# Editing a minibinder against a Treponema phosphopantetheinyl transferase domain

The target is a 4'-phosphopantetheinyl transferase domain-containing protein from Treponema, possibly represented here by a single domain.

Target sequence: MTELWICRHNGLSSEQKRTQAKELLKTVLAERIPQCSPEQLLFEYGKYGKPHLKNKALQFNLSYTHGAYVIALSDSEIGADIERLRAAKPHVASRCFTDSEKRYLYQDMKQCDRRFYELWTQKEAYLKYTGQGFYCSPQSVDVLSLPIRDCLYTLTDDDMIISLCGRDVHPVSIYKVSLN

Starting minibinder: MKIKLSVRENSDTVIVEIEYTDADGKKKTKTAELSKDKTSVKIKLGKGQKADIERDGKKVVIIFEVTLKN

Predicted starting complex, target first:
């Protein structure tokens, strides 16, 4: 089972957003884990800083952007990334994308901005899925190649692009949440 | 927002069963089928709530809209 929670908010500070996301994460995890309360959840951090449950009863990943965050939940390793659609960043593409990815990015300049954030969120989701984010060169990963491409799912929600990476992403349940 | 999903596949058909709690606190169940030639369906869960179910081959997506109040 894979769940994606897309949470929009208005006016939360970075600290408030992270606190709210952690509280929602605990609530959802406890509801999915048999005979579990939020207070019983024990968290650890992997070698490269990825948080997980000590008992590994359920896998999760969090990502934040301006005015929103996502929580991904799965029975197996999962990575998630969210970005706002804006202008493509050619300097980041030069530094972080493979030659194959750059060819795809620049193949149609009318779609360049969207393709930039598709590739970027996919690459970030993959690196988080492996748990090696900060210690793996982005250029060592080609998200267009197999088998990586088959582990990715990307969706657009208004001006946001969201990518998931996992071995069995589908079926996916998406919860679009508005916080008032 | 207490929703429980069951997704089942027969060769060319996806069956989605949604168990949810309505506004009166009663548990309800809705079922949707997506055959090979049907890529989406919407089901009403009552009180303006709905689920959008989409498929592309074996890739199934179920979308819920949720409002949480502070």

All structures and changes in binding described here are computed predictions, not measurements.

## 1. F64A

F64A is predicted to be beneficial. Position 64 lies in the binder's sixth strand, which pairs with the target strand running from V172 to L179. The phenylalanine rests against target S173 and Y175, while its backbone hydrogen-bonds to I174 and K176. Alanine gives up the side-chain contacts but keeps the backbone bonds.

Meanwhile, in the binder's first strand, L5 gains contact with target S173 and a backbone hydrogen bond to Y175, and K4 reaches target R32. Removing the ring may let this strand settle closer to the target. The variant becomes the reference, the design on which further edits are made and against which they are judged.

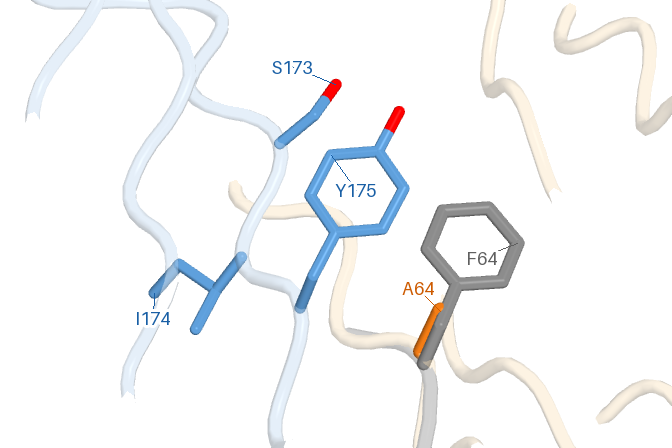
F64A beside target S173, I174 and Y175, with the old side chain in gray, the new one in orange and target residues in blue. The close-ups each come from a single predicted structure, whose polar contacts are dashed; only those that persist from model to model count as bonds in the text.

## 2. K2E

With K2E, predicted binding is improved. The lysine, in a loop at the binder's N-terminus, has no lasting contact with the target. The glutamate lies near target E31, where like charges would be expected to repel, so the contacts do not explain the gain. K2E joins F64A in the reference.

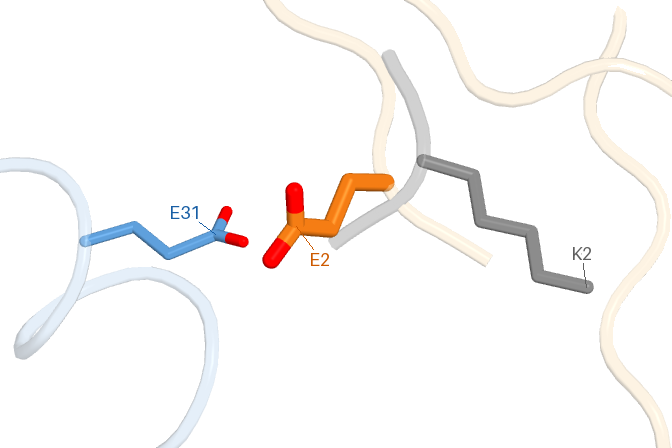
K2E and target E31.

## 3. E65N

E65N is predicted to diminish binding sharply. Binder E65, in the sixth strand, only grazes target K176, yet with asparagine the complex can no longer be modelled reliably. A carboxylate can attract a lysine without close contact, and asparagine is a poor strand former, so lost charge or a weaker strand could be responsible. The reference keeps E65.

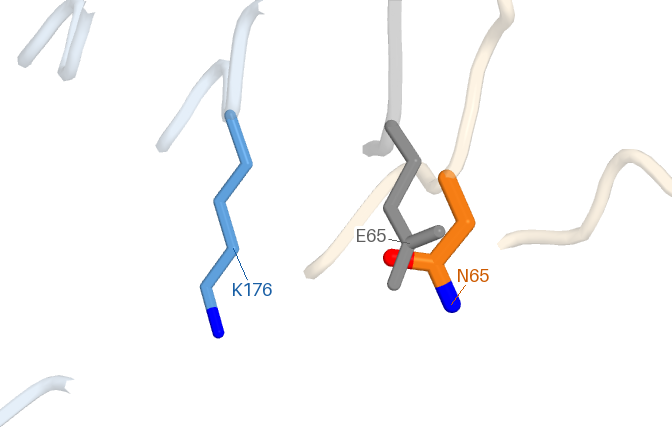
E65N near target K176, with the variant overlaid on the earlier pose.

## 4. I62H, A64Y and L68T

Together, I62H, A64Y and L68T are predicted to be strongly deleterious. All three fall in the sixth strand. In the reference, I62 forms backbone bonds with target V172 and I174, and A64 with I174 and K176. L68 bonds likewise to S178 and N180 and leans on target L24 and V177.

The variant has no dependable placement on the target. Tyrosine restores a ring where removing one helped, while histidine and threonine put polar groups in place of hydrocarbon. Any of these could contribute, and none is kept.

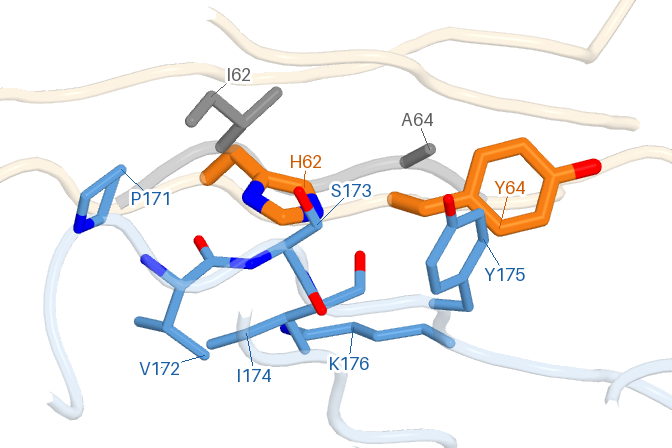
I62H and A64Y along target P171 to K176, with the variant overlaid on the earlier pose.

## 5. E2Q, I63V and E65N

Predicted binding is greatly reduced by E2Q, I63V and E65N. Binder Q2 escapes the like-charge pairing with target E31 but finds no steady partner. I63 lies against target I174 and K176, whereas the shorter valine reaches only K176. N65, like the glutamate, just brushes K176.

E65N is a natural suspect because it is damaging alone, although the lost I174 contact may add to the cost. The reference stands.

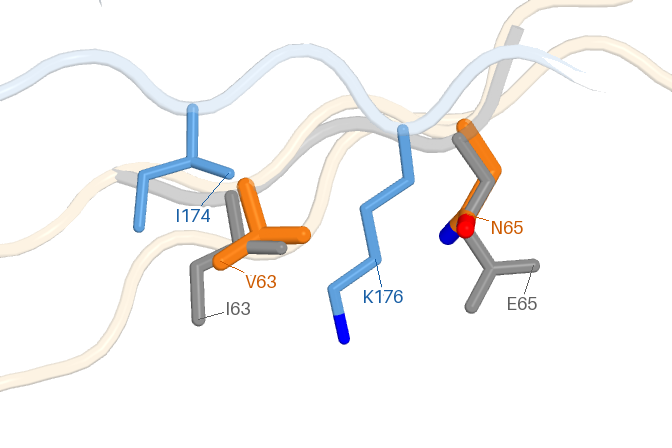
I63V and E65N with target I174 and K176.

## 6. I63T, E65D and N70L

The combination of I63T, E65D and N70L is predicted to boost binding. Binder T63, branched at the beta carbon like isoleucine, retains contact with target I174 and K176. D65 preserves both the negative charge and the glancing approach to K176.

The clearest change is at the binder's C-terminus. N70 scarcely meets target N180, but L70 lies against L24, in a target helix, and L179, giving a nonpolar side chain nonpolar partners. Binder V61 also gains contact with target Y153. The new leucine is a plausible source of the improvement, but no edit is isolated. All three enter the reference.

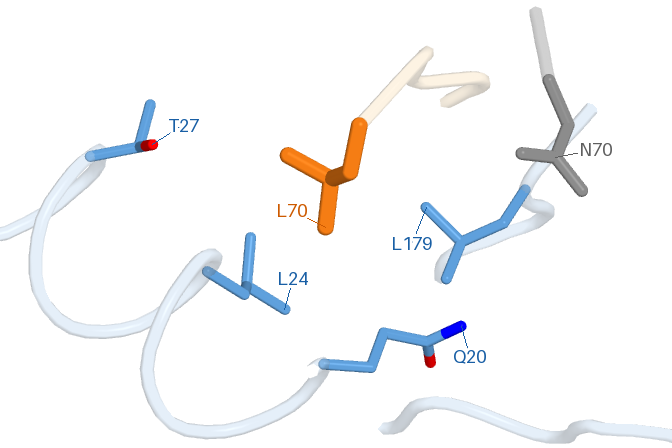
N70L among target Q20, L24, T27 and L179, with the old binder overlaid on the new pose.

## 7. L68Y

L68Y is predicted to be highly deleterious. Binder L68 touches target V177 and secures the end of the paired strand through backbone bonds to S178 and N180. With tyrosine, the binder adopts a different pose in which residue 68 has no consistent target contact. The large, hydroxyl-bearing ring may fit poorly where leucine sits, and L68 is retained.

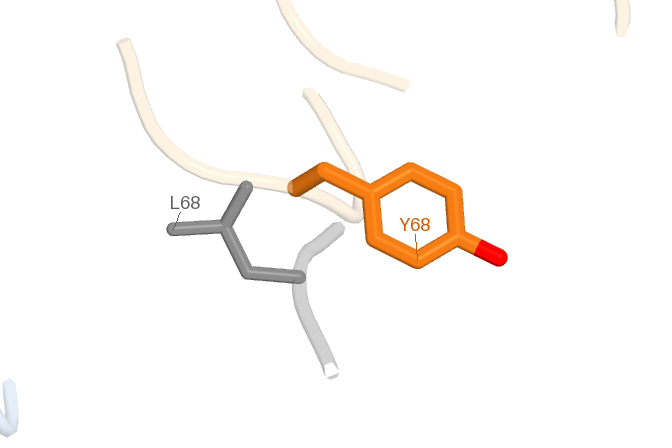
L68Y, with the old binder overlaid on the new pose.

## 8. K59R

After K59R, predicted binding is much reduced. Binder K59, at the start of the sixth strand, lies against H170 in a target loop. Arginine keeps this contact and the positive charge, and binder M1 even gains contact with target V28. The broader guanidinium group may be harder to accommodate, but the contacts show no clear cause. The lysine stays.

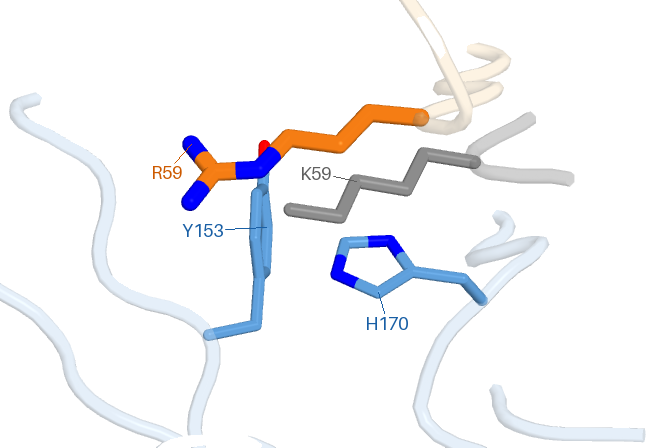
K59R with target Y153 and H170.

## 9. L68N

L68N is predicted to diminish binding severely. Whereas the binder's leucine meets target V177 and bonds through its backbone to S178 and N180, the asparagine variant yields no trustworthy complex. Asparagine is close to leucine in size, so excess bulk is an unlikely cause. Together with the tyrosine result, this suggests that the position needs an aliphatic side chain. The edit is dropped.

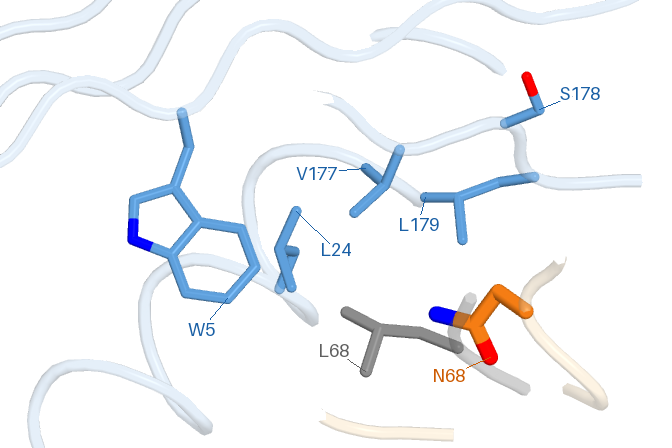
L68N with target W5, L24, V177, S178 and L179.

## 10. I62L

I62L is predicted to be strongly deleterious. Binder I62 engages target V172 and I174 through its backbone alone, yet exchanging it for its isomer leaves the binder's placement uncertain. Beta-branched residues favor extended strands, so isoleucine may help hold this segment in shape for pairing, or fit the binder's own core better. The reference keeps I62.

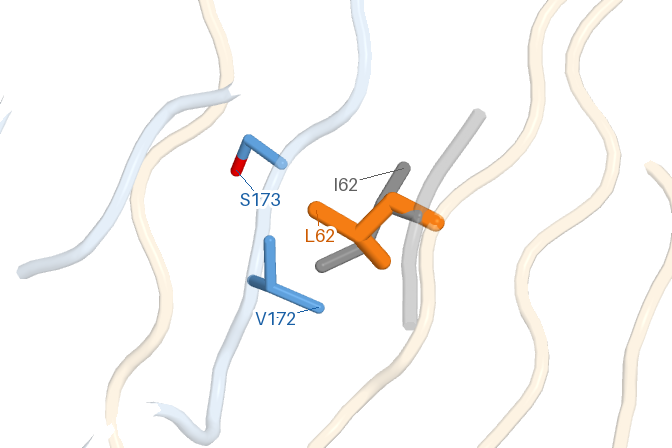
I62L near target V172 and S173, with the variant overlaid on the earlier pose.

## 11. K26N, K59R and V61T

With K26N, K59R and V61T, predicted binding is greatly reduced. Position 26, in the binder's third strand, has no stable target contact with either residue, and R59 still meets target H170. Binder V61 nestles against target Y153, V172 and I174. Threonine keeps the latter two contacts and hydrogen-bonds to Y153.

Elsewhere, binder M1 gains a backbone hydrogen bond to target E31, and L70 reaches target T27. These additions do not rescue the variant. K59R is costly alone and could account for the loss, so the threonine cannot be judged here. None of the edits is adopted.

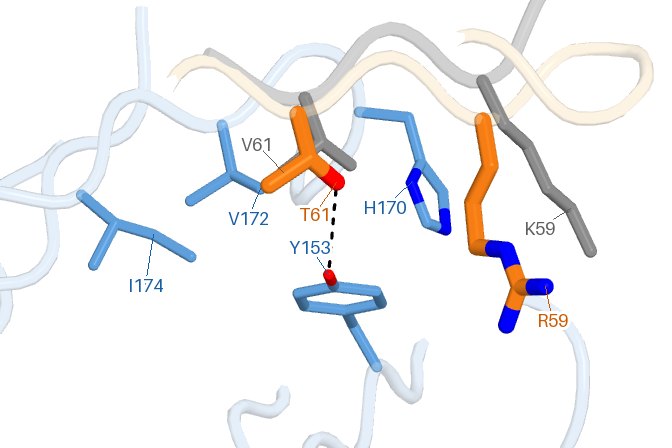
V61T and K59R with target Y153, H170, V172 and I174.

## 12. K59R, V61T and I62L

Combining K59R, V61T and I62L is predicted to diminish binding greatly. In the reference, these binder positions supply the contact with target H170, the packing against Y153, V172 and I174, and backbone bonds to the target strand. No reliable arrangement emerges for the variant. The result is consistent with the separate penalties of K59R and I62L, and the reference is unchanged.

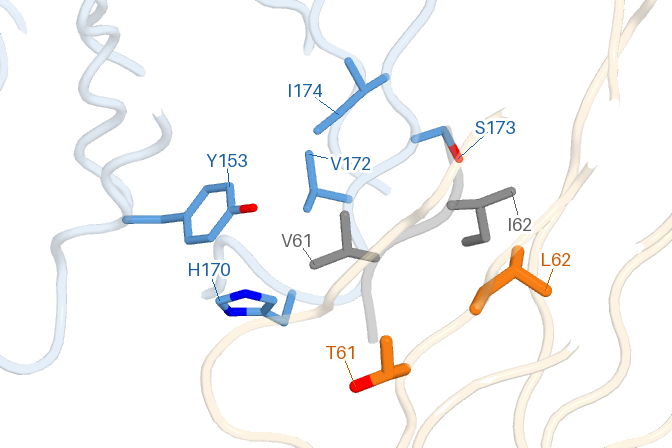
V61T and I62L near target Y153, H170 and V172 to I174, with the variant overlaid on the earlier pose.

## 13. K50E, V61T and I62L

K50E, V61T and I62L together are predicted to be highly deleterious. The charge reversal at position 50, in the binder's fifth strand, neither makes nor breaks a steady target contact. T61 again hydrogen-bonds to target Y153 and touches V172 and I174. L62 keeps its backbone bonds and adds contact with target S173, while L70 reaches target T27.

However, binder L5 loses its backbone hydrogen bond to target Y175. A small shift of the first strand may be involved, though it cannot be assigned to one edit. The variant is set aside.

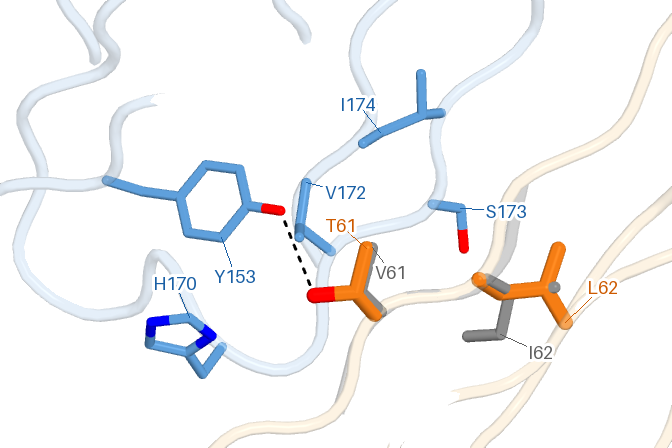
V61T and I62L with target Y153, H170, V172, S173 and I174.

## 14. Q49R

Q49R is predicted to be deleterious, though more moderately. Neither glutamine nor arginine at this position in the binder's fifth strand holds a contact with the target. Binder V66 nevertheless loses its contact with target V177, suggesting an indirect effect on how the sixth strand sits. Q49 is retained.

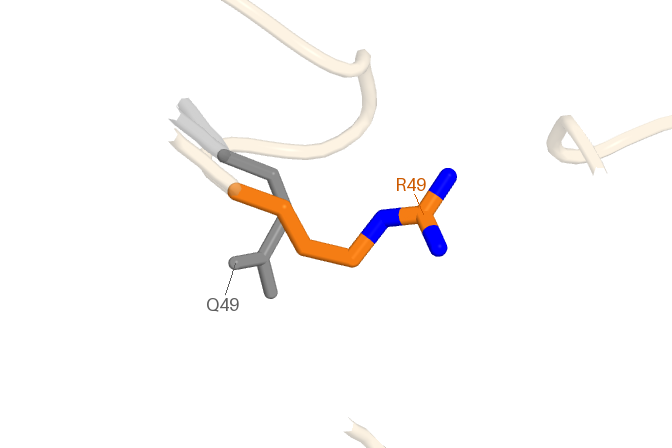
Q49R on the binder.

## 15. V61T

With V61T alone, predicted binding is sharply reduced. The binder moves to another pose, and residue 61 trades target Y153, V172 and I174 for K176. Threonine matches valine in shape and branching but replaces a methyl group with a hydroxyl, so polarity is the likely difficulty in this hydrophobic patch. Even the variants in which it hydrogen-bonds to Y153 fare poorly. The valine remains.

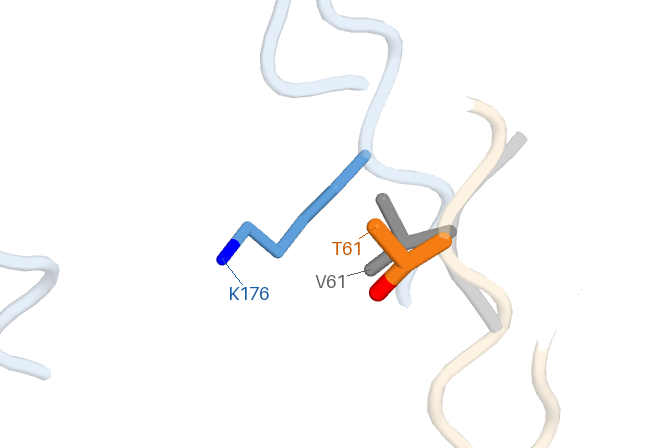
V61T and target K176, with the old binder overlaid on the new pose.

## 16. V61T, I62L and A64E

V61T, I62L and A64E are jointly predicted to diminish binding severely. The reference uses these positions to cover target Y153, V172 and I174 and to pair with the backbone from V172 to K176, but the variant cannot be placed with confidence. Glutamate adds size and charge where alanine serves well. Its own effect is unknown, because each accompanying edit is harmful alone. The edits are discarded.

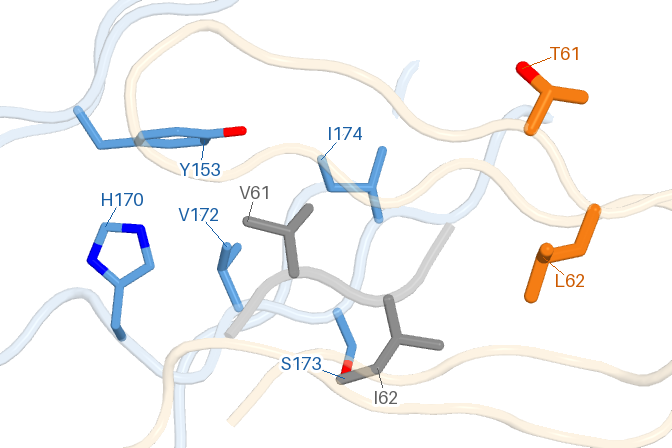
V61T and I62L beside target Y153, H170 and V172 to I174, with the variant overlaid on the earlier pose.

## What the target asks of a binder

The best design is variant 6, which carries K2E, I63T, F64A, E65D and N70L. Its interface is modelled with confidence, and its predicted binding is greatly improved over the starting design.

Final sequence: MEIKLSVRENSDTVIVEIEYTDADGKKKTKTAELSKDKTSVKIKLGKGQKADIERDGKKVVITADVTLKL

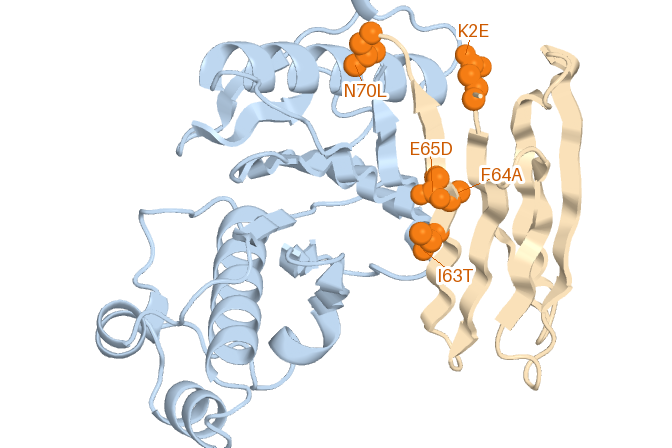
The final complex, with the target in pale blue, the binder in pale orange and side chains that differ from the start as orange spheres.

The predictions favor a binder that extends the target's sheet. Binder positions 60, 62, 64, 66 and 68 make backbone hydrogen bonds along target V172 to N180, while I3, L5 and V7 in the first strand cover target Y175, S173 and P171. Isoleucine is preferred at 62, and a small residue at 64 appears to leave room for L5.

The favored nonpolar contacts are valine at 61 against target Y153, V172 and I174, and leucine at 68 against V177. Leucine at 70 against target L24 and L179, threonine at 63 and an acidic residue at 65 near target K176 are supported as a group. Lysine is preferred at 59, glutamate at 2 and glutamine at 49, for less evident reasons.

The predictions argue against polar or aromatic replacements at 68, threonine at 61, leucine at 62, asparagine at 65 and arginine at 49 or 59. Along the paired strand, even conservative edits can carry a large predicted cost, and extra contacts do not guarantee a better design.